# Mutations in a nanobody against a bacterial rhodanese domain-containing protein

The starting design was a 119-residue nanobody (VHH) that sat against a bacterial rhodanese domain-containing protein using all three CDRs and part of its framework. All structures and binding changes described here were computed, and none was measured. Numbering is sequential along each chain, not by an antibody scheme.

Target sequence: MSKSLADLVREALTEVREISPEEVRALLDRPDRGGWEIVDVREADEYAAGHVPGARHYPRGFLEVKADLEHAKRDAWLSSGRERPMILYCGGGNRSALAVQALQRMGFTRLLSMAEGWHGWTDRGYPVATPG

Starting nanobody: QVQLQESGGGLVQAGGSLRLSCAASGIIIGINSMAWYRQTPGKQRERIAIIQSSGRTNYVDSVKGRFTISRDDAKNTMYLQMNSLIPEDTAVYYCNLLSIARGIWNDFWGRGTQVTVSS

This is the structural model for those sequences.
Amino acid sequence: MSKSLADLVREALTEVREISPEEVRALLDRPDRGGWEIVDVREADEYAAGHVPGARHYPRGFLEVKADLEHAKRDAWLSSGRERPMILYCGGGNRSALAVQALQRMGFTRLLSMAEGWHGWTDRGYPVATPG
Amino acid sequence: QVQLQESGGGLVQAGGSLRLSCAASGIIIGINSMAWYRQTPGKQRERIAIIQSSGRTNYVDSVKGRFTISRDDAKNTMYLQMNSLIPEDTAVYYCNLLSIARGIWNDFWGRGTQVTVSS
């Protein structure tokens, strides 16, 4: 019997801690976001259409490559981030839960997934940024 | 000073039930993620149930349907209701609280409570 997306996310959430959009919004009011980095793991067109202010963009599809300590295409900022407090989000919380699970298995220790993702953020009328 | 105190462990026959409690002091639990872990000798500590800051709960397959995590914000206490216990549930059970208050990541752990399930 094959697993559904819901099965995979349910399993991930036994390892992954979530943070609410309200809590992330409160961090934006603190100097330097209270030390937290925000990472959008959605696709490029989603990020360009609107994202959480200050969010960095690392699409989920290349996340592990960019995060690897040895890979030739690693990203310097992400691959050095195993102790960095980071909040990952996607559209609704599914892709980001899977992304956090994957990075935790790669040794990242301070990750949270934003529950409800971008949809939860915009449903609350919270601030939107665009590239530029 | 943040403290987590587990209680409710003990010896129980297979098929029985126990309710573990984790009383928190020095921190308010209602906005934090909390979890129950367990550890058997020679194995790594295993997370078995999580209650997220939102109140959403998740369980590993081995306990799903038998165990229920909950919290009572008024009593500042988290619970694990354990039903239909089997000998494989024998372990030390630990309470965990993750705080990100003021942006600072702090993991807090209790000292653990022994649960022993006899056949």
């Amino acid at each position: 019997m094959s697993k559904s997306l819901a099965d995979l996310v349910r399993e991930a959430l036994t390892e992954v801690r979530e943070i609410s959009p309200e809590e992330v919004r409160a961090l934006l009011d603190r100097p330097d976001r209270g030390g937290w980095e925000i990472v959008d793991v959605r696709e490029a067109d989603e990020y360009a259409a609107g994202h959480v202010p200050g969010a960095r963009h690392y699409p989920r599809g290349f996340l592990e490559v960019k995060a690897d300590l040895e890979h030739a295409k690693r990203d310097a900022w992400l691959s050095s981030g195993r102790e960095r407090p980071m909040i990952l989000y996607c559209g609704g919380g599914n892709r980001s839960a899977l992304a956090v699970q994957a990075l935790q298995r790669m040794g990242f220790t301070r990750l949270l997934s934003m529950a409800e993702g971008w949809h939860g953020w915009t449903d609350r009328g919270y601030p939107v940024a665009t590239p530029g | 000073q943040v403290q987590l105190q587990e209680s409710g462990g003990g010896l129980v026959q297979a098929g029985g039930s126990l309710r573990l409690s984790c009383a928190a002091s020095g921190i308010i639990i209602g906005i934090n993620s909390m979890a129950w872990y367990r550890q058997t000798p020679g194995k790594q500590r295993e997370r078995i149930a999580i209650i997220q800051s939102s109140g959403r709960t998740n369980y590993v397959d081995s306990v799903k349907g038998r165990f229920t995590i909950s919290r009572d914000d008024a009593k500042n206490t988290m619970y694990l209701q354990m039903n239909s216990l089997i000998p494989e549930d024998t372990a030390v059970y630990y309470c965990n609280l993750l705080s990100i208050a003021r942006g600072i990541w702090n993991d807090f752990w209790g000292r653990g409570t022994q649960v022993t399930v006899s056949s």

Target R17, on a strand, was surrounded by binder S33, I50, N96 and L98. In CDR2, Q52 hydrogen-bonded to the neighbouring target backbone and R56 formed a salt bridge with target E18. In CDR3, I100 and W105 covered a hydrophobic patch including target I19, W36 and L112, while R102 lay close to the similarly charged target R30.

## S33D/R102E

S33D/R102E was predicted to bind far more weakly than the starting design, the initial incumbent. Binder S33 had hydrogen-bonded to target R17, and binder R102 had rested against target R30. Acids might seem suited to both arginines, but the mutant could not be placed reliably, so no new contacts explained the result.

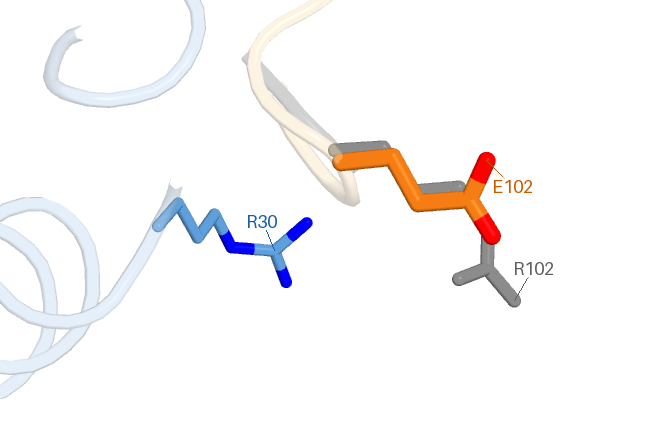
R102E beside target R30, with the old side chain gray, the new one orange and the target in blue. Here and below, any dashes link polar atoms that lie close in one sampled model; the discussion ignores those that don't recur across predictions.

## S33D/L98F

The S33D/L98F pair was predicted to be strongly deleterious. Both original residues had touched target R17, the CDR1 serine through hydrogen bonds and the CDR3 leucine through packing. No dependable binding mode emerged, and the effects of added charge and added bulk could not be separated.

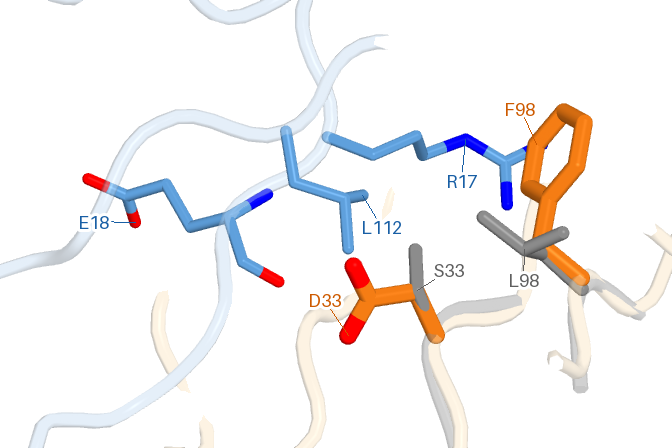
L98F and S33D near target R17, E18 and L112, with the mutant laid onto the earlier design's pose.

## S33Y/N58W

With S33Y/N58W, predicted binding was much worse. Large aromatics replaced the serine facing target R17 and the CDR2 asparagine lying on target helix residues L13 and T14. The complex was too uncertain to show whether either ring could be accommodated.

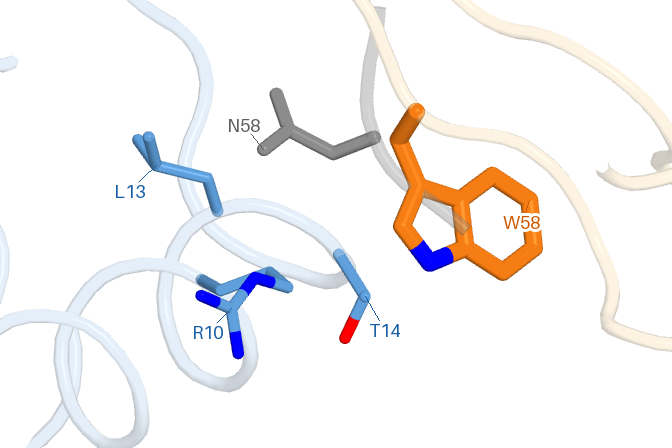
N58W with target R10, L13 and T14.

## Q52K/L98E

Mutant Q52K/L98E was predicted to bind far worse than the incumbent. Binder Q52 had hydrogen-bonded to the backbone of target V16 and E18, and binder L98 had leaned on target R17. Lysine lacks glutamine's ability to both donate and accept side-chain hydrogen bonds, and glutamate is costly to bury. Either could have mattered, but there was no trustworthy pose to check.

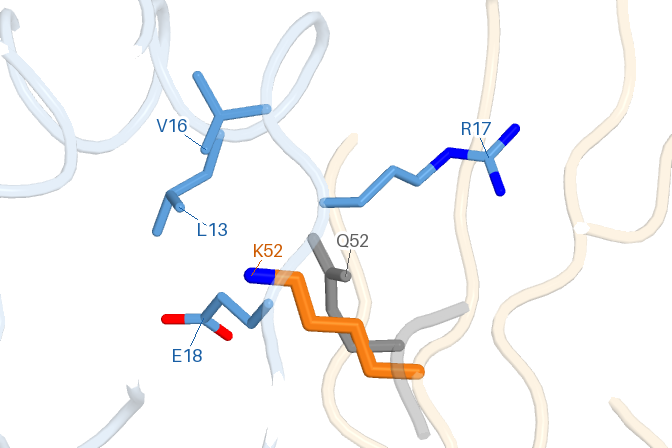
Q52K among target L13, V16, R17 and E18, with the mutant superimposed on the earlier design's pose.

## I50T/G103N

A large loss of binding was predicted for I50T/G103N. Threonine shortened the CDR2 side chain that had touched target R17, and asparagine replaced a CDR3 glycine whose backbone had bonded to target W36. The mutant's placement was unresolved, leaving the cause open.

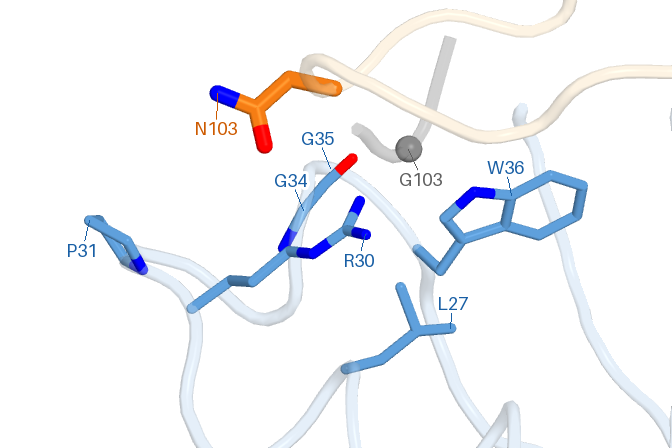
G103N near target L27, R30, G34 and W36.

## I50L/L98I

I50L/L98I was predicted to be highly deleterious. Both binder positions had packed against target R17, and the mutations changed only their branching. Shape may therefore matter here beyond hydrophobicity, although no credible complex was available to confirm it.

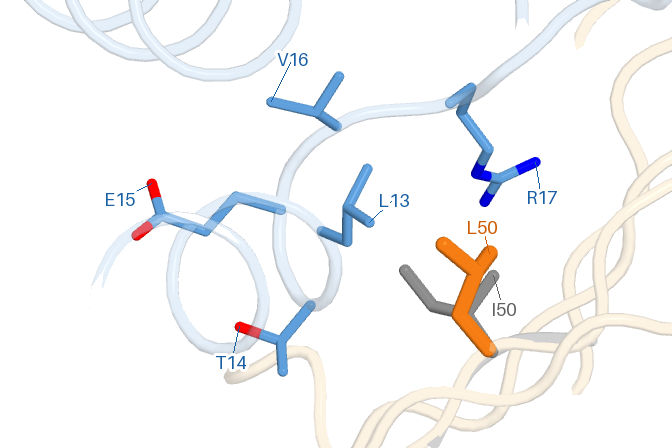
I50L alongside target residues L13 to R17.

## L98I/R102S

The L98I/R102S mutant was predicted to bind much more weakly, and the starting design remained the incumbent. Binder I98 still touched target R17, while binder S102 removed the charge conflict with target R30 and made a backbone hydrogen bond to it. Binder S33 traded a bond to target R17 for one to the backbone of target E18. These modest changes did not explain so large a loss.

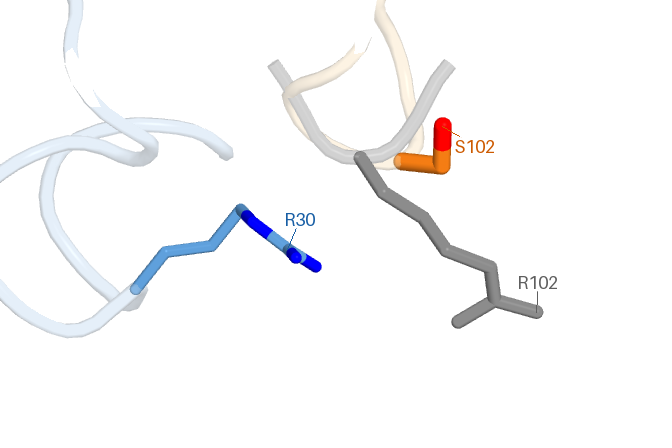
R102S next to target R30.

## L98F/I100L

L98F/I100L was predicted to be beneficial and became the incumbent. Where leucine had touched only target R17, binder F98 also reached target L112. Binder L100 retained the packing on target I19, W36 and L112 and added a backbone hydrogen bond to target E23.

Elsewhere, binder S33 and N96 lost hydrogen bonds to target R17, while binder S33 and S54 gained bonds to target E18. An aromatic ring plausibly suited the space between an arginine and a leucine, but neither mutation was tested alone.

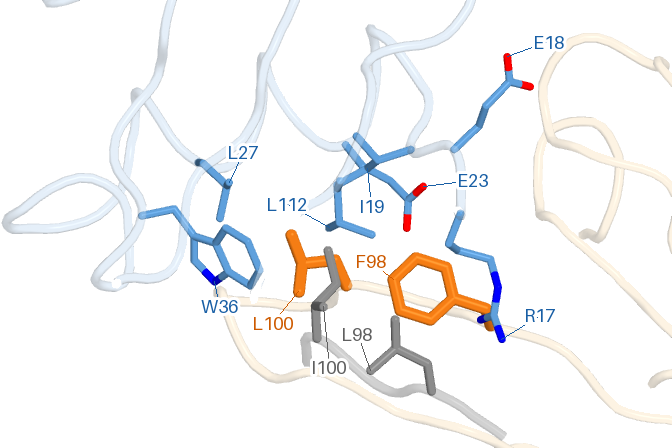
I100L and L98F with target R17, I19, E23, W36 and L112.

## N58S/G103Y

Against the new incumbent, N58S/G103Y was predicted to bind worse. Binder S58 kept asparagine's hydrogen bond to the backbone of target R10. Binder Y103 kept the backbone bond to target W36 and added packing against target L27 and R30. However, binder I31, S33 and S53 lost contacts with target E22, E18 and S20, respectively, which may have outweighed the gains.

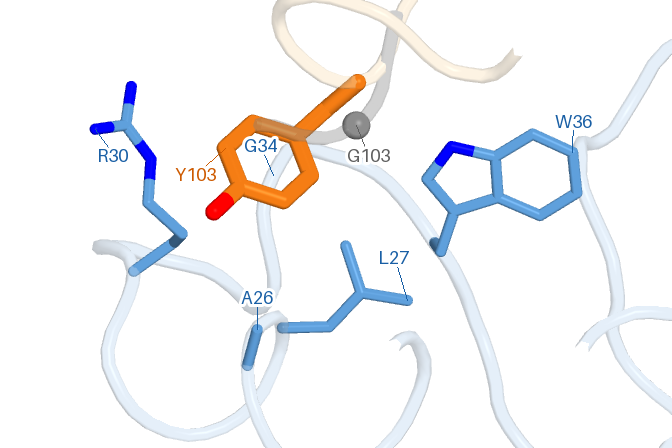
G103Y amid target A26, L27, R30, G34 and W36.

## S54Y/G103T

For S54Y/G103T, the prediction was far weaker binding. In CDR2, Y54 lay against target E18, S20 and A115 and still hydrogen-bonded to E18, but lacked serine's backbone bond to it. Binder T103 had no persistent target contact, forfeiting glycine's bond to target W36. The extra packing apparently could not make up for these backbone interactions.

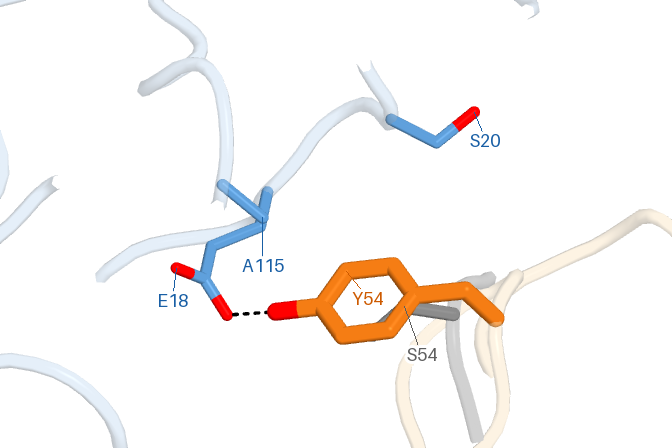
S54Y with target E18, S20 and A115, the old binder laid onto the new pose.

## I31Q/S54D

Together, I31Q/S54D were predicted to be severely deleterious. Binder I31 had rested on target E22 and binder S54 had bonded to target E18. Neither replacement held a stable contact, and the nanobody shifted on the target. Repulsion between the new aspartate and target E18 may have added to the cost of losing serine's bonds.

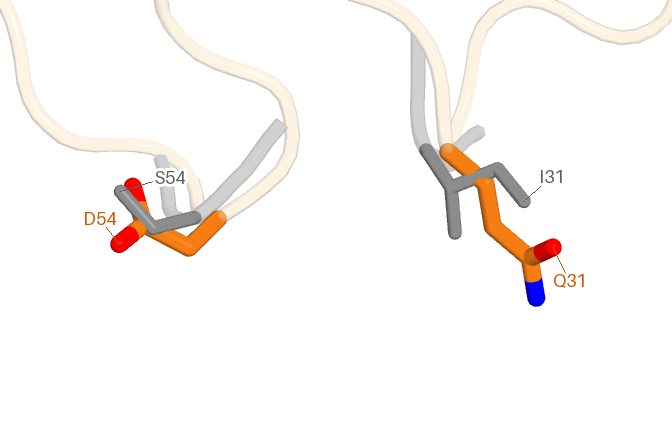
I31Q and S54D with the old binder laid onto the new pose and no target residue near enough to draw.

## N32Q/L100F

N32Q/L100F was predicted to bind much worse. Binder N32 had only grazed target E23, and Q32 found no lasting partner. Binder F100 stayed on the hydrophobic patch and reached target L27, but lost the backbone bond to target E23. Binder I31, S33 and S53 also lost contacts, suggesting that the larger side chains disturbed the neighbouring loops.

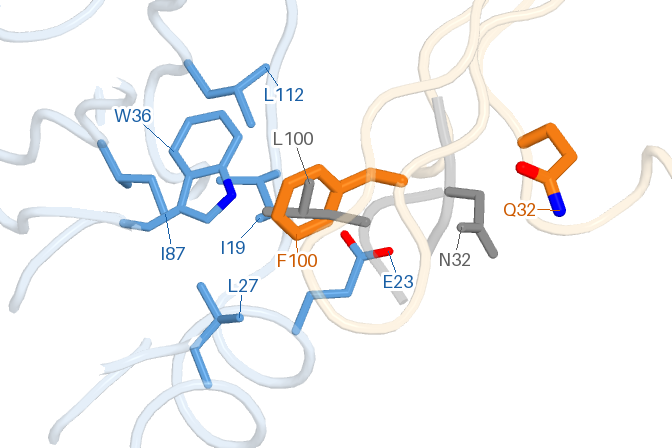
L100F and N32Q near target I19, E23, L27, W36 and L112.

## A101V/R102D

The A101V/R102D mutant was predicted to bind more tightly, and both mutations were carried forward. Binder position 101 had no consistent target contact before or after. Binder D102 lay against target R30 as arginine had, but now formed a salt bridge with it. Charge pairing was the likeliest explanation, though valine could have contributed indirectly. An acid here was no guarantee, given the earlier result for S33D/R102E.

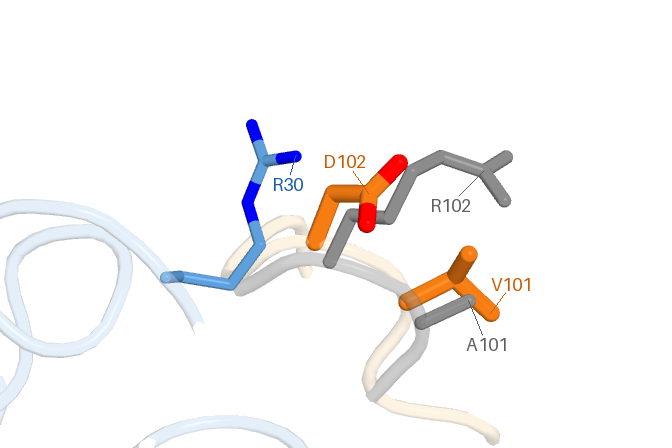
R102D and A101V with target R30.

## I31P/D102K

Predicted binding fell steeply with I31P/D102K. Binder K102 still touched target R30, but the salt bridge was gone. Binder P31 gave up isoleucine's packing on target E22 and merely brushed target E23, while binder S33 and S54 lost bonds to target E18. Both the charge reversal and proline's constraint on CDR1 could have contributed.

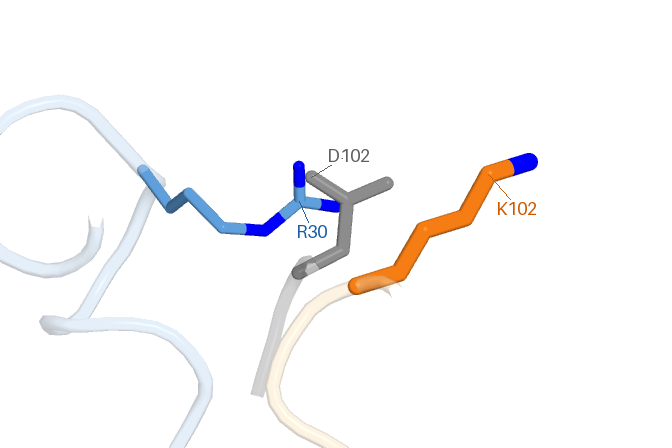
D102K beside target R30.

## I50Q/N58W

I50Q/N58W was predicted to be roughly neutral and was not retained. Binder position 50 exchanged a marginal contact with target R17 for one with target E18. Binder W58 preserved the bond to the backbone of target R10 and the packing on target L13 and T14, adding packing on R10. Hydrogen bonds elsewhere were both gained and lost, and the larger ring brought no evident net benefit.

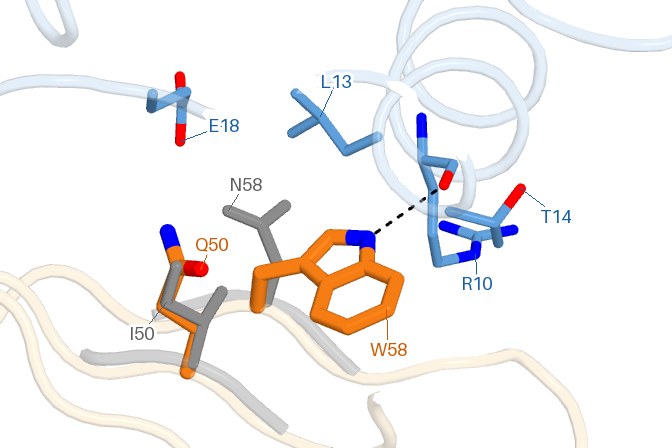
N58W and I50Q with target R10, L13, T14 and E18, the old binder overlaid on the new pose.

## S33Y/L100I

S33Y/L100I was predicted to bind better and replaced the incumbent. Binder Y33 exchanged serine's bond to the backbone of target E18 for packing against target R17, whose flat guanidinium group suits an aromatic neighbour. Binder position 100 returned to isoleucine, losing the backbone bond to target E23 but adding target L112 to its contacts with target I19, L27 and W36.

Either mutation could have supplied the gain. S33Y had fared badly alongside N58W in the starting design, so its value probably depended on the surrounding residues.

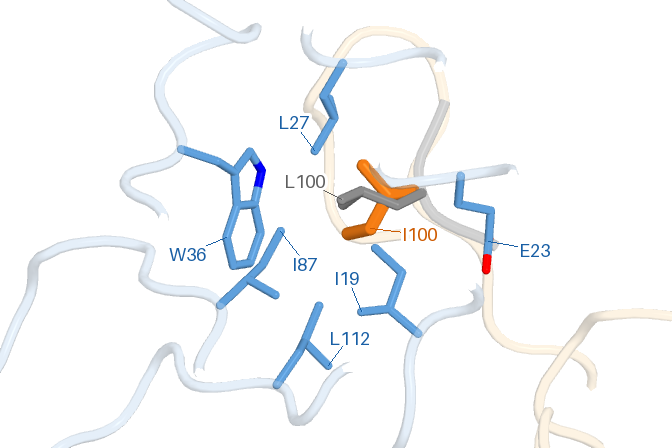
L100I among target I19, E23, L27, W36, I87 and L112.

## N32L/S54A

The N32L/S54A combination was predicted to be strongly deleterious. In the incumbent, N32 hydrogen-bonded to target E23, whereas L32 offered only packing against target I19 and E23. Binder A54 lost both of serine's bonds to target E18. Depriving these glutamates of polar partners probably accounted for the decline.

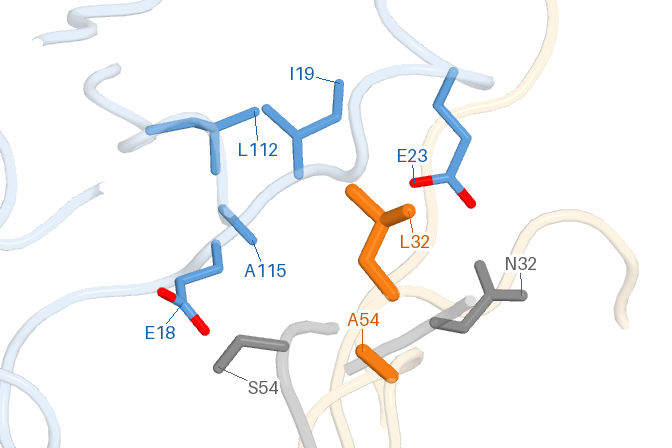
N32L and S54A near target E18, I19, E23, L112 and A115.

## S33Y/L98F/A101V/R102D

The best design overall carried S33Y/L98F/A101V/R102D and was predicted to bind far more tightly than the start, with a confidently modelled interface.

Final nanobody: QVQLQESGGGLVQAGGSLRLSCAASGIIIGINYMAWYRQTPGKQRERIAIIQSSGRTNYVDSVKGRFTISRDDAKNTMYLQMNSLIPEDTAVYYCNLFSIVDGIWNDFWGRGTQVTVSS

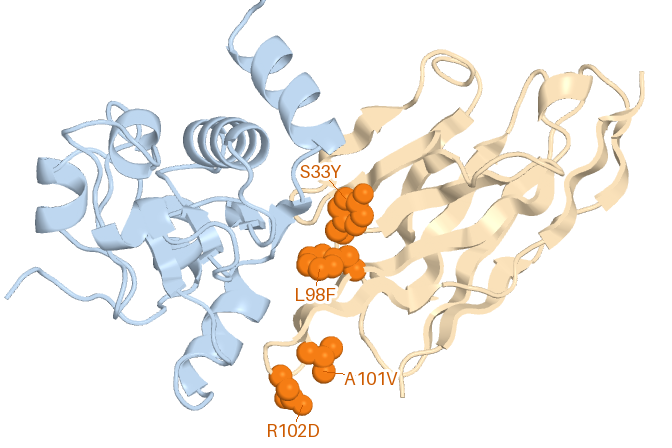
The whole final complex, with the target pale blue, the binder pale orange and side chains that differ from the start as orange spheres.

## What the target wanted from a binder

The predictions favored aromatic packing around target R17, supplied by binder Y33, F98 and W105, with a salt bridge from binder D107. The patch formed by target I19, L27, W36 and L112 suited isoleucine or leucine at binder position 100, and target R30 suited aspartate at binder position 102.

Polar side chains carried much of the remaining interface. Binder Q52 bonded to the target backbone, binder S53, S54 and R56 engaged target E18, and binder N32 and S99 bonded to target E23. The favored designs also kept binder I31 against target E22 and binder G103 bonded to target W36.

Because mutations came in pairs, individual preferences remained inferences. Within that limit, the predictions argued against replacing binder I31, N32, Q52, S54 or G103. They also disfavored binders with aspartate at 33, isoleucine or glutamate at 98, phenylalanine at 100 or a positive charge at 102.